The target is a protein containing a methylated-DNA-[protein]-cysteine S-methyltransferase DNA binding domain. Its site is a largely helical surface that combines a run of acidic side chains with hydrophobic patches and an adjoining loop.

Target sequence: MDEDFIEGVHAVVEGVPPGHVIAYSQVAALIGSRSARGVGRVMRYYGSALPWWRVVRSDGVVPAERAARAAAHYDAEGTPYTVTANGLRLGRAAFTD

Starting antibody Fv: VH: EVQLQQSGPELVKPGASVKMSCKASGYSFLARHMHWVKQKPGQGLEWIGYINPAFDTTKYNEKFKGKATLTSDKSSSTAYMELSSLASEDSAVYYCARRGSGRRFDYWGQGTLVTVSA VL: NIMMTQSPSSLAVSAGEKVTMSCKSSQSLFSSLYKKNLLAWYQQKPGQSPKLLIYWASTRYSGVPDRFTGSGSGTDFTLTISSVQAEDLAVYYCHQSLSGYTFGGGTKLEIK

The predicted pose of the binder on its target:
Amino acid sequence: MDEDFIEGVHAVVEGVPPGHVIAYSQVAALIGSRSARGVGRVMRYYGSALPWWRVVRSDGVVPAERAARAAAHYDAEGTPYTVTANGLRLGRAAFTD
Amino acid sequence: EVQLQQSGPELVKPGASVKMSCKASGYSFLARHMHWVKQKPGQGLEWIGYINPAFDTTKYNEKFKGKATLTSDKSSSTAYMELSSLASEDSAVYYCARRGSGRRFDYWGQGTLVTVSA
Amino acid sequence: NIMMTQSPSSLAVSAGEKVTMSCKSSQSLFSSLYKKNLLAWYQQKPGQSPKLLIYWASTRYSGVPDRFTGSGSGTDFTLTISSVQAEDLAVYYCHQSLSGYTFGGGTKLEIK
Repeated sequence: MDEDFIEGVHAVVEGVPPGHVIAYSQVAALIGSRSARGVGRVMRYYGSALPWWRVVRSDGVVPAERAARAAAHYDAEGTPYTVTANGLRLGRAAFTD
Repeated sequence: EVQLQQSGPELVKPGASVKMSCKASGYSFLARHMHWVKQKPGQGLEWIGYINPAFDTTKYNEKFKGKATLTSDKSSSTAYMELSSLASEDSAVYYCARRGSGRRFDYWGQGTLVTVSA
Repeated sequence: NIMMTQSPSSLAVSAGEKVTMSCKSSQSLFSSLYKKNLLAWYQQKPGQSPKLLIYWASTRYSGVPDRFTGSGSGTDFTLTISSVQAEDLAVYYCHQSLSGYTFGGGTKLEIK
């Protein structure tokens, strides 16, 4: 994976404000790329040391296996979310744009 | 090609403020943090802070909190640093530097000389 | 805060000689995020901006001559110039970016 792409993802994600989230596609757009899947790959390999809970799908869905850990961060930061049968979901109020 | 073009030298009086610029070209300005570094004459390099222009968020070396203010203008791809309450110890060359992979500074501006003189 | 200590503070050598300079950090610079040591070396020639030479402790930046070699890990790092050229007259700074951003005090290289 290209070093400049990885750096772009890290730089953008490190800057997402507490209480807000950004979509994978929005990260890609900020770095001049169309590769939301590439952003997902960077987050998988490197995301444990980044604020990974602030990067979500564009539909706001956080799957059950991550929901409890993500919710703890959202509660601490004041990020609004809704509990669902399959995890949780972030509404438009939580997105940076 | 990546270029960082800084504003020209400044001669200022103690107690005044100065705002310098760093115009970026050759890359996506929003995709990189912009850092600022101080170098007093004949001395080493000292990190001031950075701005993330995607969100206008900043981080400062504690020594420079209250002294330096970092901003950016997305439309002109320009980062700014304002230094307030200038004193003789603020006389230095100030560099902007782009953060690259591994949090290295891969491109540097040419520097802005600030001279504080009564 | 991570402290960075460089030695020697200055040295002078003849062209063609090998030079080694040391950089030590108060803490390990290994990043679990990058899986690398976040140690860089910068060259600053008189009257010029610093230039990146080495990143990740041992990776040469694009266009840097192969006479420049970075080595070390953890807390102990070395920059070696295998055959010093006249244009290598500069101050060399190490820099950590693991926690904050800290430069070493520099090593001034003079050519006799």

The structures and binding effects described here all come from computational prediction, and none has been measured. Numbering is sequential along each chain and follows no antibody scheme. Binder residues are marked VH or VL; the others belong to the target.

In the starting design, which is the first baseline, VH Arg32, VH Arg99, VH Arg103 and VH Arg104 form salt bridges along the acidic run of Glu3, Asp4, Glu7 and Glu14. VH Phe55 rests against Val12, Gly15, Val16, Pro17 and Thr96. CDR-H1 meets target Leu30 and Ile31, while CDR-L1 covers His10 and Tyr46.

Step 1 makes the mutation VH A31R, and predicted binding is much weaker. The alanine lies against target Ile31, whereas the arginine variant cannot be placed reliably. A long, charged side chain probably fits poorly beside this hydrophobic patch.

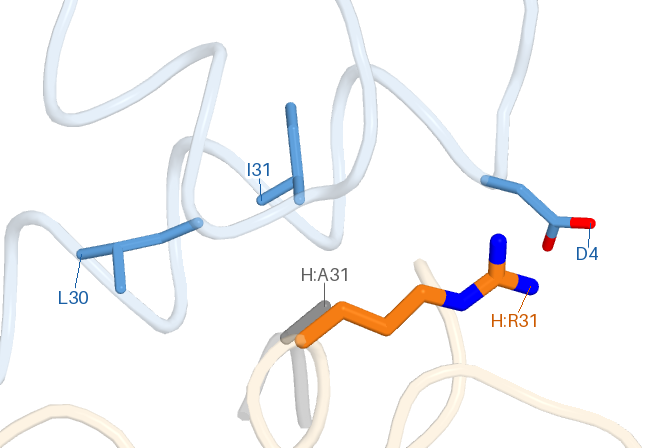
VH A31R is overlaid on the earlier pose, with the old side chain gray, the new one orange and target Asp4, Leu30 and Ile31 blue. The close-ups each come from a single predicted structure, whose polar contacts are dashed; some don't hold up in repeat predictions, and the text doesn't count them.

In step 2, VH S28N is predicted to be tolerated, with little change. Asparagine, also small and polar, reproduces the serine's hydrogen bond to the backbone of target Leu30. The baseline keeps serine.

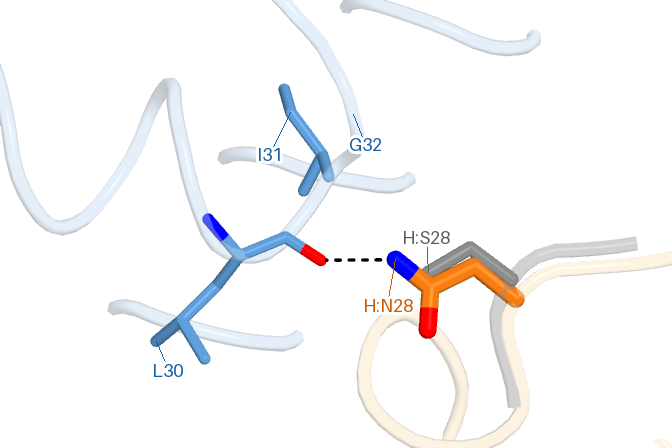
VH S28N is shown with target Leu30, Ile31 and Gly32.

Step 3 combines VH P53I and VH T57R, and the modelled interface improves greatly. Neither residue at VH 53 makes lasting contact. The threonine only grazes Gly15, but the longer arginine hydrogen-bonds to the backbone of Gly15 and Val16, a plausible source of the gain, although the mutations are not separated. The gain comes despite this arginine nearing target Arg54, VH Asp106 nearing Asp4, and VH Arg32 and VH His33 losing hydrogen bonds to the target backbone. Both mutations enter the baseline.

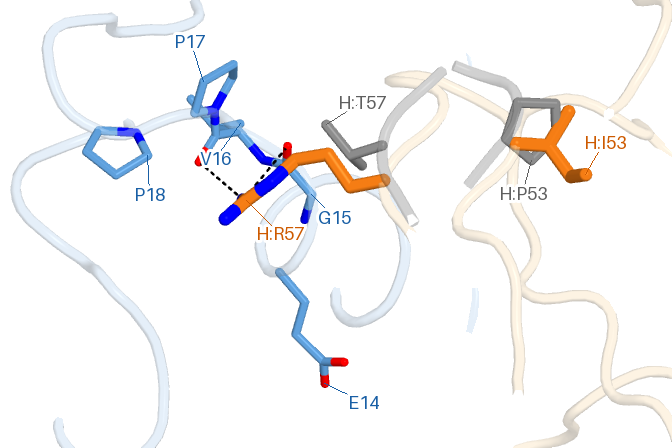
VH T57R and VH P53I are shown with the target stretch from Glu14 to Pro18.

VH R98D, in step 4, is far inferior by the score. The arginine only brushes Asp4, yet the variant has no dependable binding pose. So slight a contact explains little; added negative charge near an acidic surface, or a disturbed CDR-H3 base, may be responsible.

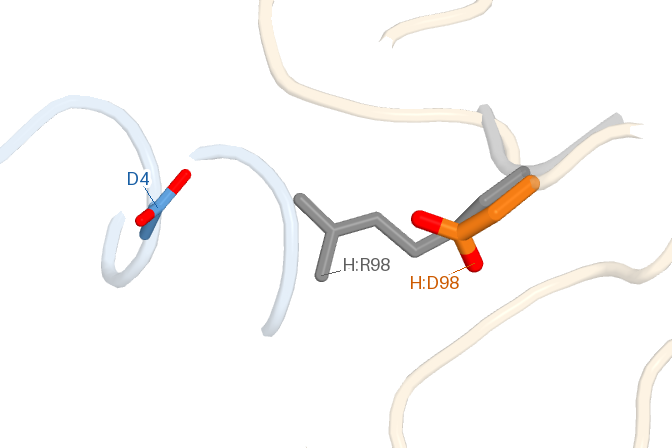
VH R98D is shown with target Asp4.

With VH H33Q in step 5, predicted binding is stronger. Histidine's packing against Ala11 gives way to a hydrogen bond from glutamine to Glu14, suggesting that a flexible amide donor suits this carboxylate. The mutation is carried forward.

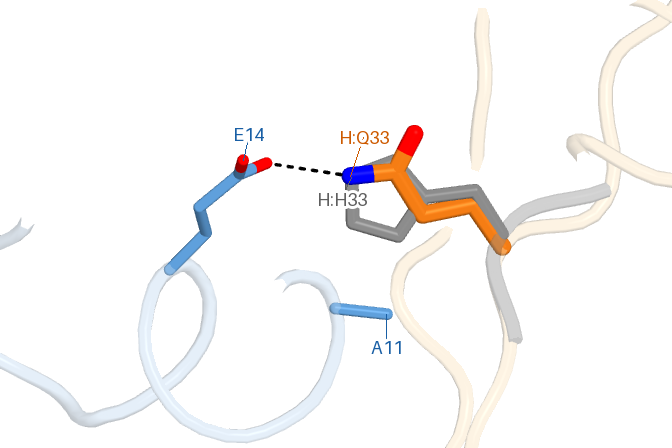
VH H33Q appears with target Ala11 and Glu14.

Step 6 introduces VH N52I, and the modelled interface deteriorates sharply. Isoleucine leans on Glu14 and Gly15, but its nonpolar side chain cannot replace the asparagine's hydrogen bond to the Ala11 backbone. A salt bridge that VH Arg98 makes with Asp4 in the current baseline also disappears. The new packing apparently fails to repay these polar losses.

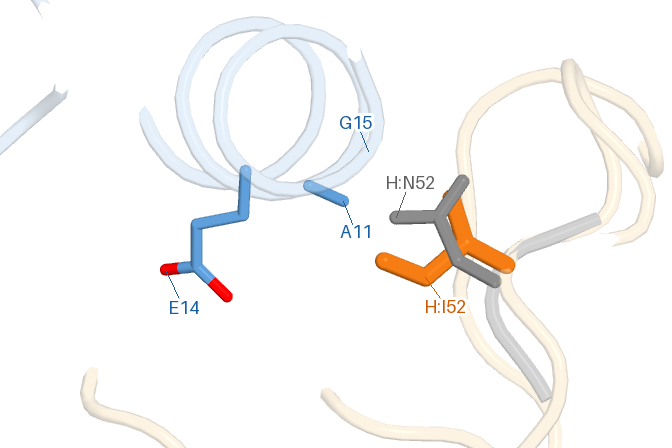
VH N52I is shown with target Ala11, Glu14 and Gly15.

The pairing of VH R99W and VL Y34W in step 7 is predicted to be severely damaging. In the baseline, the arginine pairs with Glu7 and Glu14 and the tyrosine touches target Tyr46; the variant's placement is uncertain. Lost charge pairing is a likely cause, though the bulk of either tryptophan could contribute.

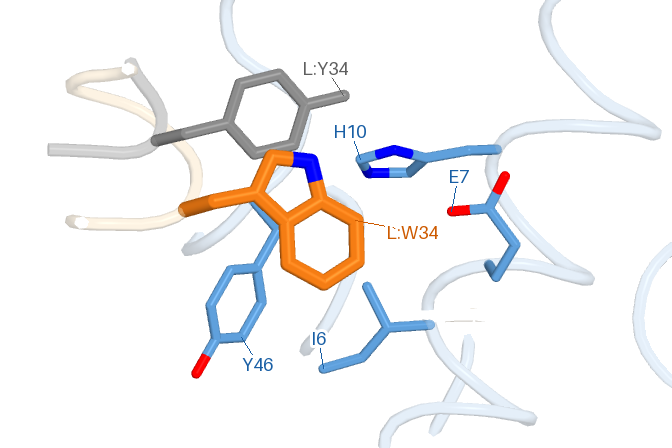
VL Y34W appears with target Ile6, Glu7, His10 and Tyr46.

Step 8 joins VH A31F to VH R57K, and predicted binding is far weaker. No reliable pose emerges to compare with the alanine's contact with Ile31 or the arginine's hold on the Gly15 to Pro17 stretch. Crowding at VH 31 would agree with step 1, but lysine may also be a poor substitute for arginine's broad hydrogen-bonding group.

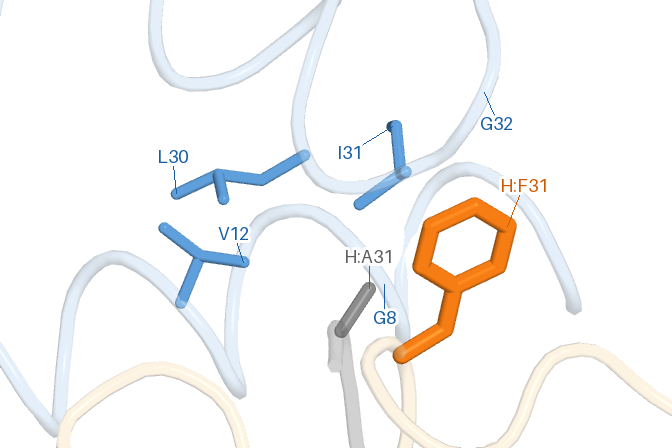
VH A31F is shown with target Gly8, Val12, Leu30, Ile31 and Gly32.

In step 9, VH R99P with VL L33Y is markedly inferior by the score. Proline hardly reaches Glu7 and forfeits the arginine's salt bridges, and VH Arg98 loses its bridge to Asp4. Where the leucine meets Ser48 and Ala49, tyrosine spreads over His10, Tyr46, Ala49 and Leu50. The ionic losses probably dominate, so the tyrosine's own effect remains unknown.

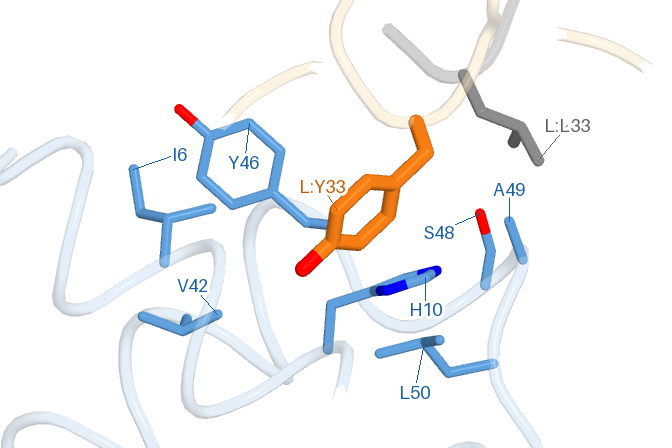
VL L33Y appears with target residues including His10, Tyr46, Ser48, Ala49 and Leu50.

The mutations of step 10 are VH A31G and VL L38Y, and the modelled interface improves. Glycine trades the alanine's packing for a main-chain hydrogen bond with the backbone of target Leu30, while VH Ser28 takes up contact with Ile31. Removing the methyl group may let the backbones approach. Neither residue at VL 38 steadily touches the target, but VL Leu33 gains packing against Tyr46 and VL Tyr55 against Glu3, so an indirect contribution is possible. Both mutations join the baseline.

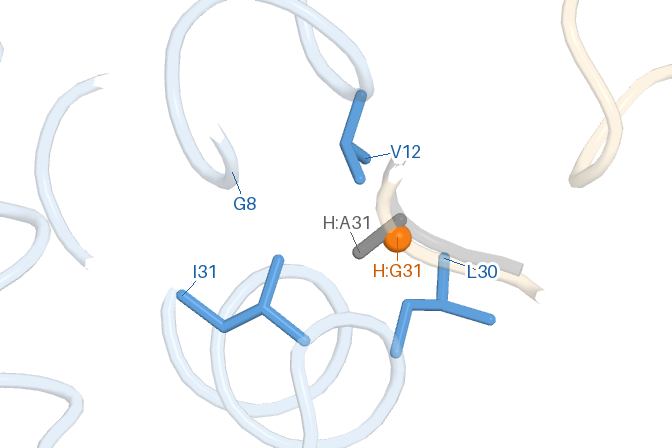
VH A31G is shown with target Gly8, Val12, Leu30 and Ile31.

Step 11, VH R57P with VH R99K, is predicted to be highly damaging. Proline rests on Gly15 but cannot donate the arginine's hydrogen bonds to the target backbone. Lysine still pairs with Glu7 and Glu14. Meanwhile, VH Phe55 exchanges Val12 for target Ile22 and Leu30, and the VH Arg98 salt bridge is lost. Either mutation could account for the decline.

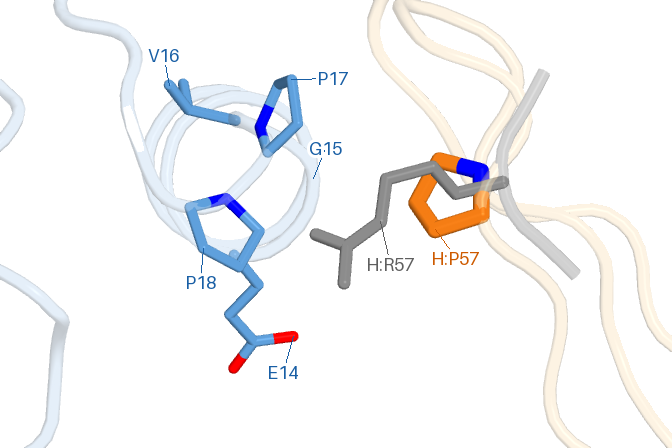
VH R57P appears with the target stretch from Glu14 to Pro18.

VH L30V and VH G31P, in step 12, leave predicted binding about the same. The shorter valine largely withdraws from target Leu30, and the hydrogen bonds of VH Gly31 and VH Ser28 to that residue vanish. Proline's compact ring settles against target Leu30 and Ile31, which may compensate. Neither mutation is kept.

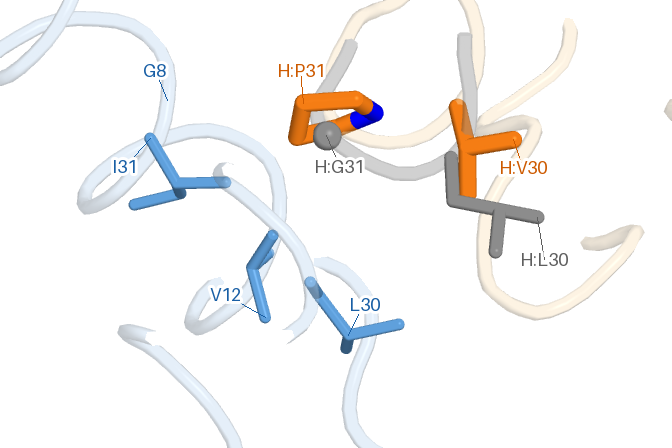
VH G31P and VH L30V are shown with target Gly8, Val12, Leu30 and Ile31.

Step 13 combines VH S28N and VH A54L, and the modelled interface deteriorates greatly. Both positions retain their contacts around target Leu30, but that residue loses its packing with VH Leu30 and its hydrogen bond with VH Gly31. Because VH S28N alone is tolerated in step 2, crowding by the new leucine is the likelier cause, although the baseline has since changed.

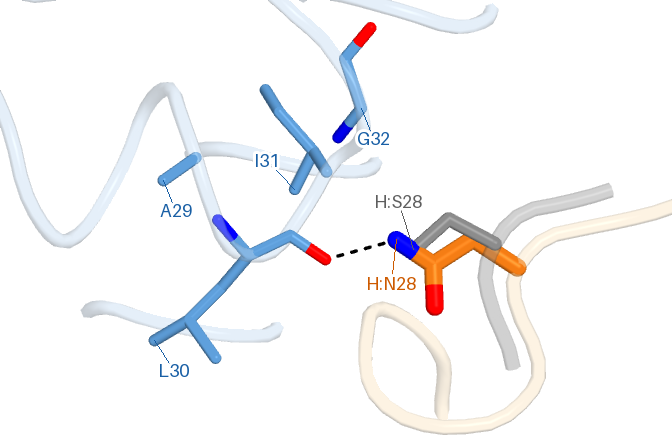
VH S28N appears with target Ala29, Leu30, Ile31 and Gly32.

Step 14 makes VH R99K alone, and predicted binding is much weaker. Lysine preserves the salt bridges to Glu7 and Glu14 but lacks the arginine's packing against Glu7. Positive charge thus seems insufficient, and the flat guanidinium group may fit better between the glutamates. This mutation could also explain much of step 11.

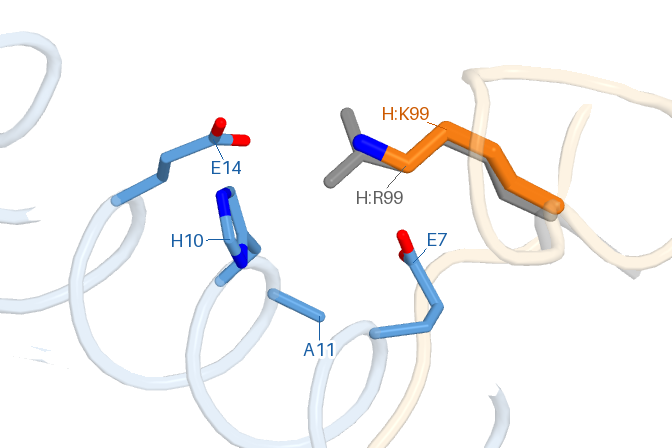
VH R99K is shown with target Glu7, His10, Ala11 and Glu14.

In step 15, VH R104Q is roughly level with the baseline by the score. Glutamine gives up the salt bridge to Glu3 and finds no stable partner, but VH Ser101 gains a hydrogen bond to Glu3, perhaps offsetting the loss. Arginine is retained.

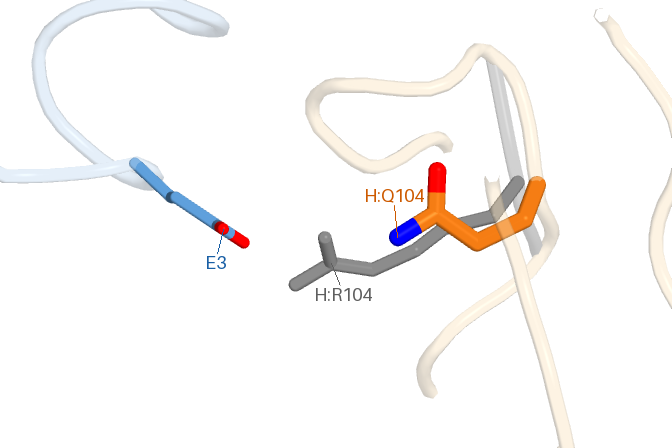
VH R104Q appears with target Glu3.

VH R99Q, in step 16, is predicted to be strongly damaging. Glutamine lies against Glu7 and hydrogen-bonds to it, but the salt bridges to Glu7 and Glu14 are gone, as is that between VH Arg98 and Asp4. Together with the lysine result, this suggests that the position needs both arginine's charge and its shape.

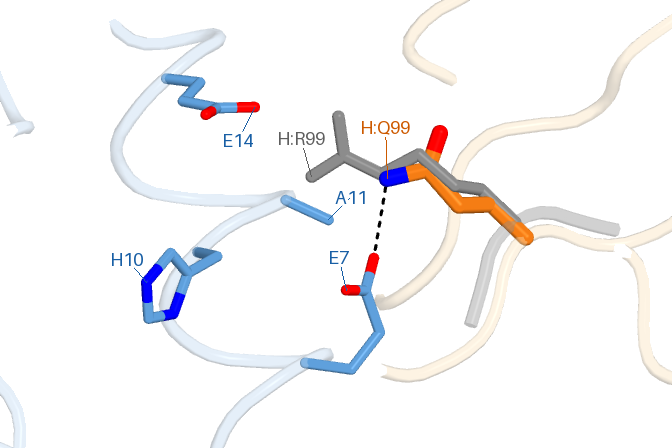
VH R99Q is shown with target Glu7, His10, Ala11 and Glu14.

The best design overall is the baseline set in step 10, carrying VH A31G, H33Q, P53I and T57R together with VL L38Y. It is far superior to the start by the score, and its interface is modelled with confidence.

Final Fv: VH: EVQLQQSGPELVKPGASVKMSCKASGYSFLGRQMHWVKQKPGQGLEWIGYINIAFDRTKYNEKFKGKATLTSDKSSSTAYMELSSLASEDSAVYYCARRGSGRRFDYWGQGTLVTVSA VL: NIMMTQSPSSLAVSAGEKVTMSCKSSQSLFSSLYKKNYLAWYQQKPGQSPKLLIYWASTRYSGVPDRFTGSGSGTDFTLTISSVQAEDLAVYYCHQSLSGYTFGGGTKLEIK

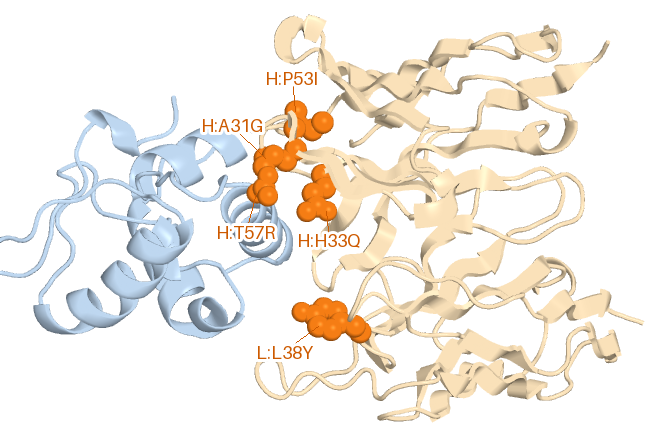
The whole final complex is shown with the target pale blue, the binder pale orange and the side chains that differ from the start as orange spheres.

The predictions favor a binder that meets the acidic helix with arginine at VH 99 and glutamine at VH 33, with VH Arg32 and VH Arg98 facing Asp4. They also favor hydrogen bonds to the target backbone from asparagine at VH 52 and, probably, arginine at VH 57. A compact residue suits VH 31, whether glycine for its backbone contact or proline for packing. VH Phe55, VL Leu33 and VL Tyr34 supply hydrophobic contact in the model, though none is tested alone, while VH 28 tolerates asparagine and VH 104 glutamine. The predictions argue against replacing VH Arg99, even with lysine, and against an acid at VH 98, a nonpolar residue at VH 52, and bulky side chains at VH 31 and probably VH 54.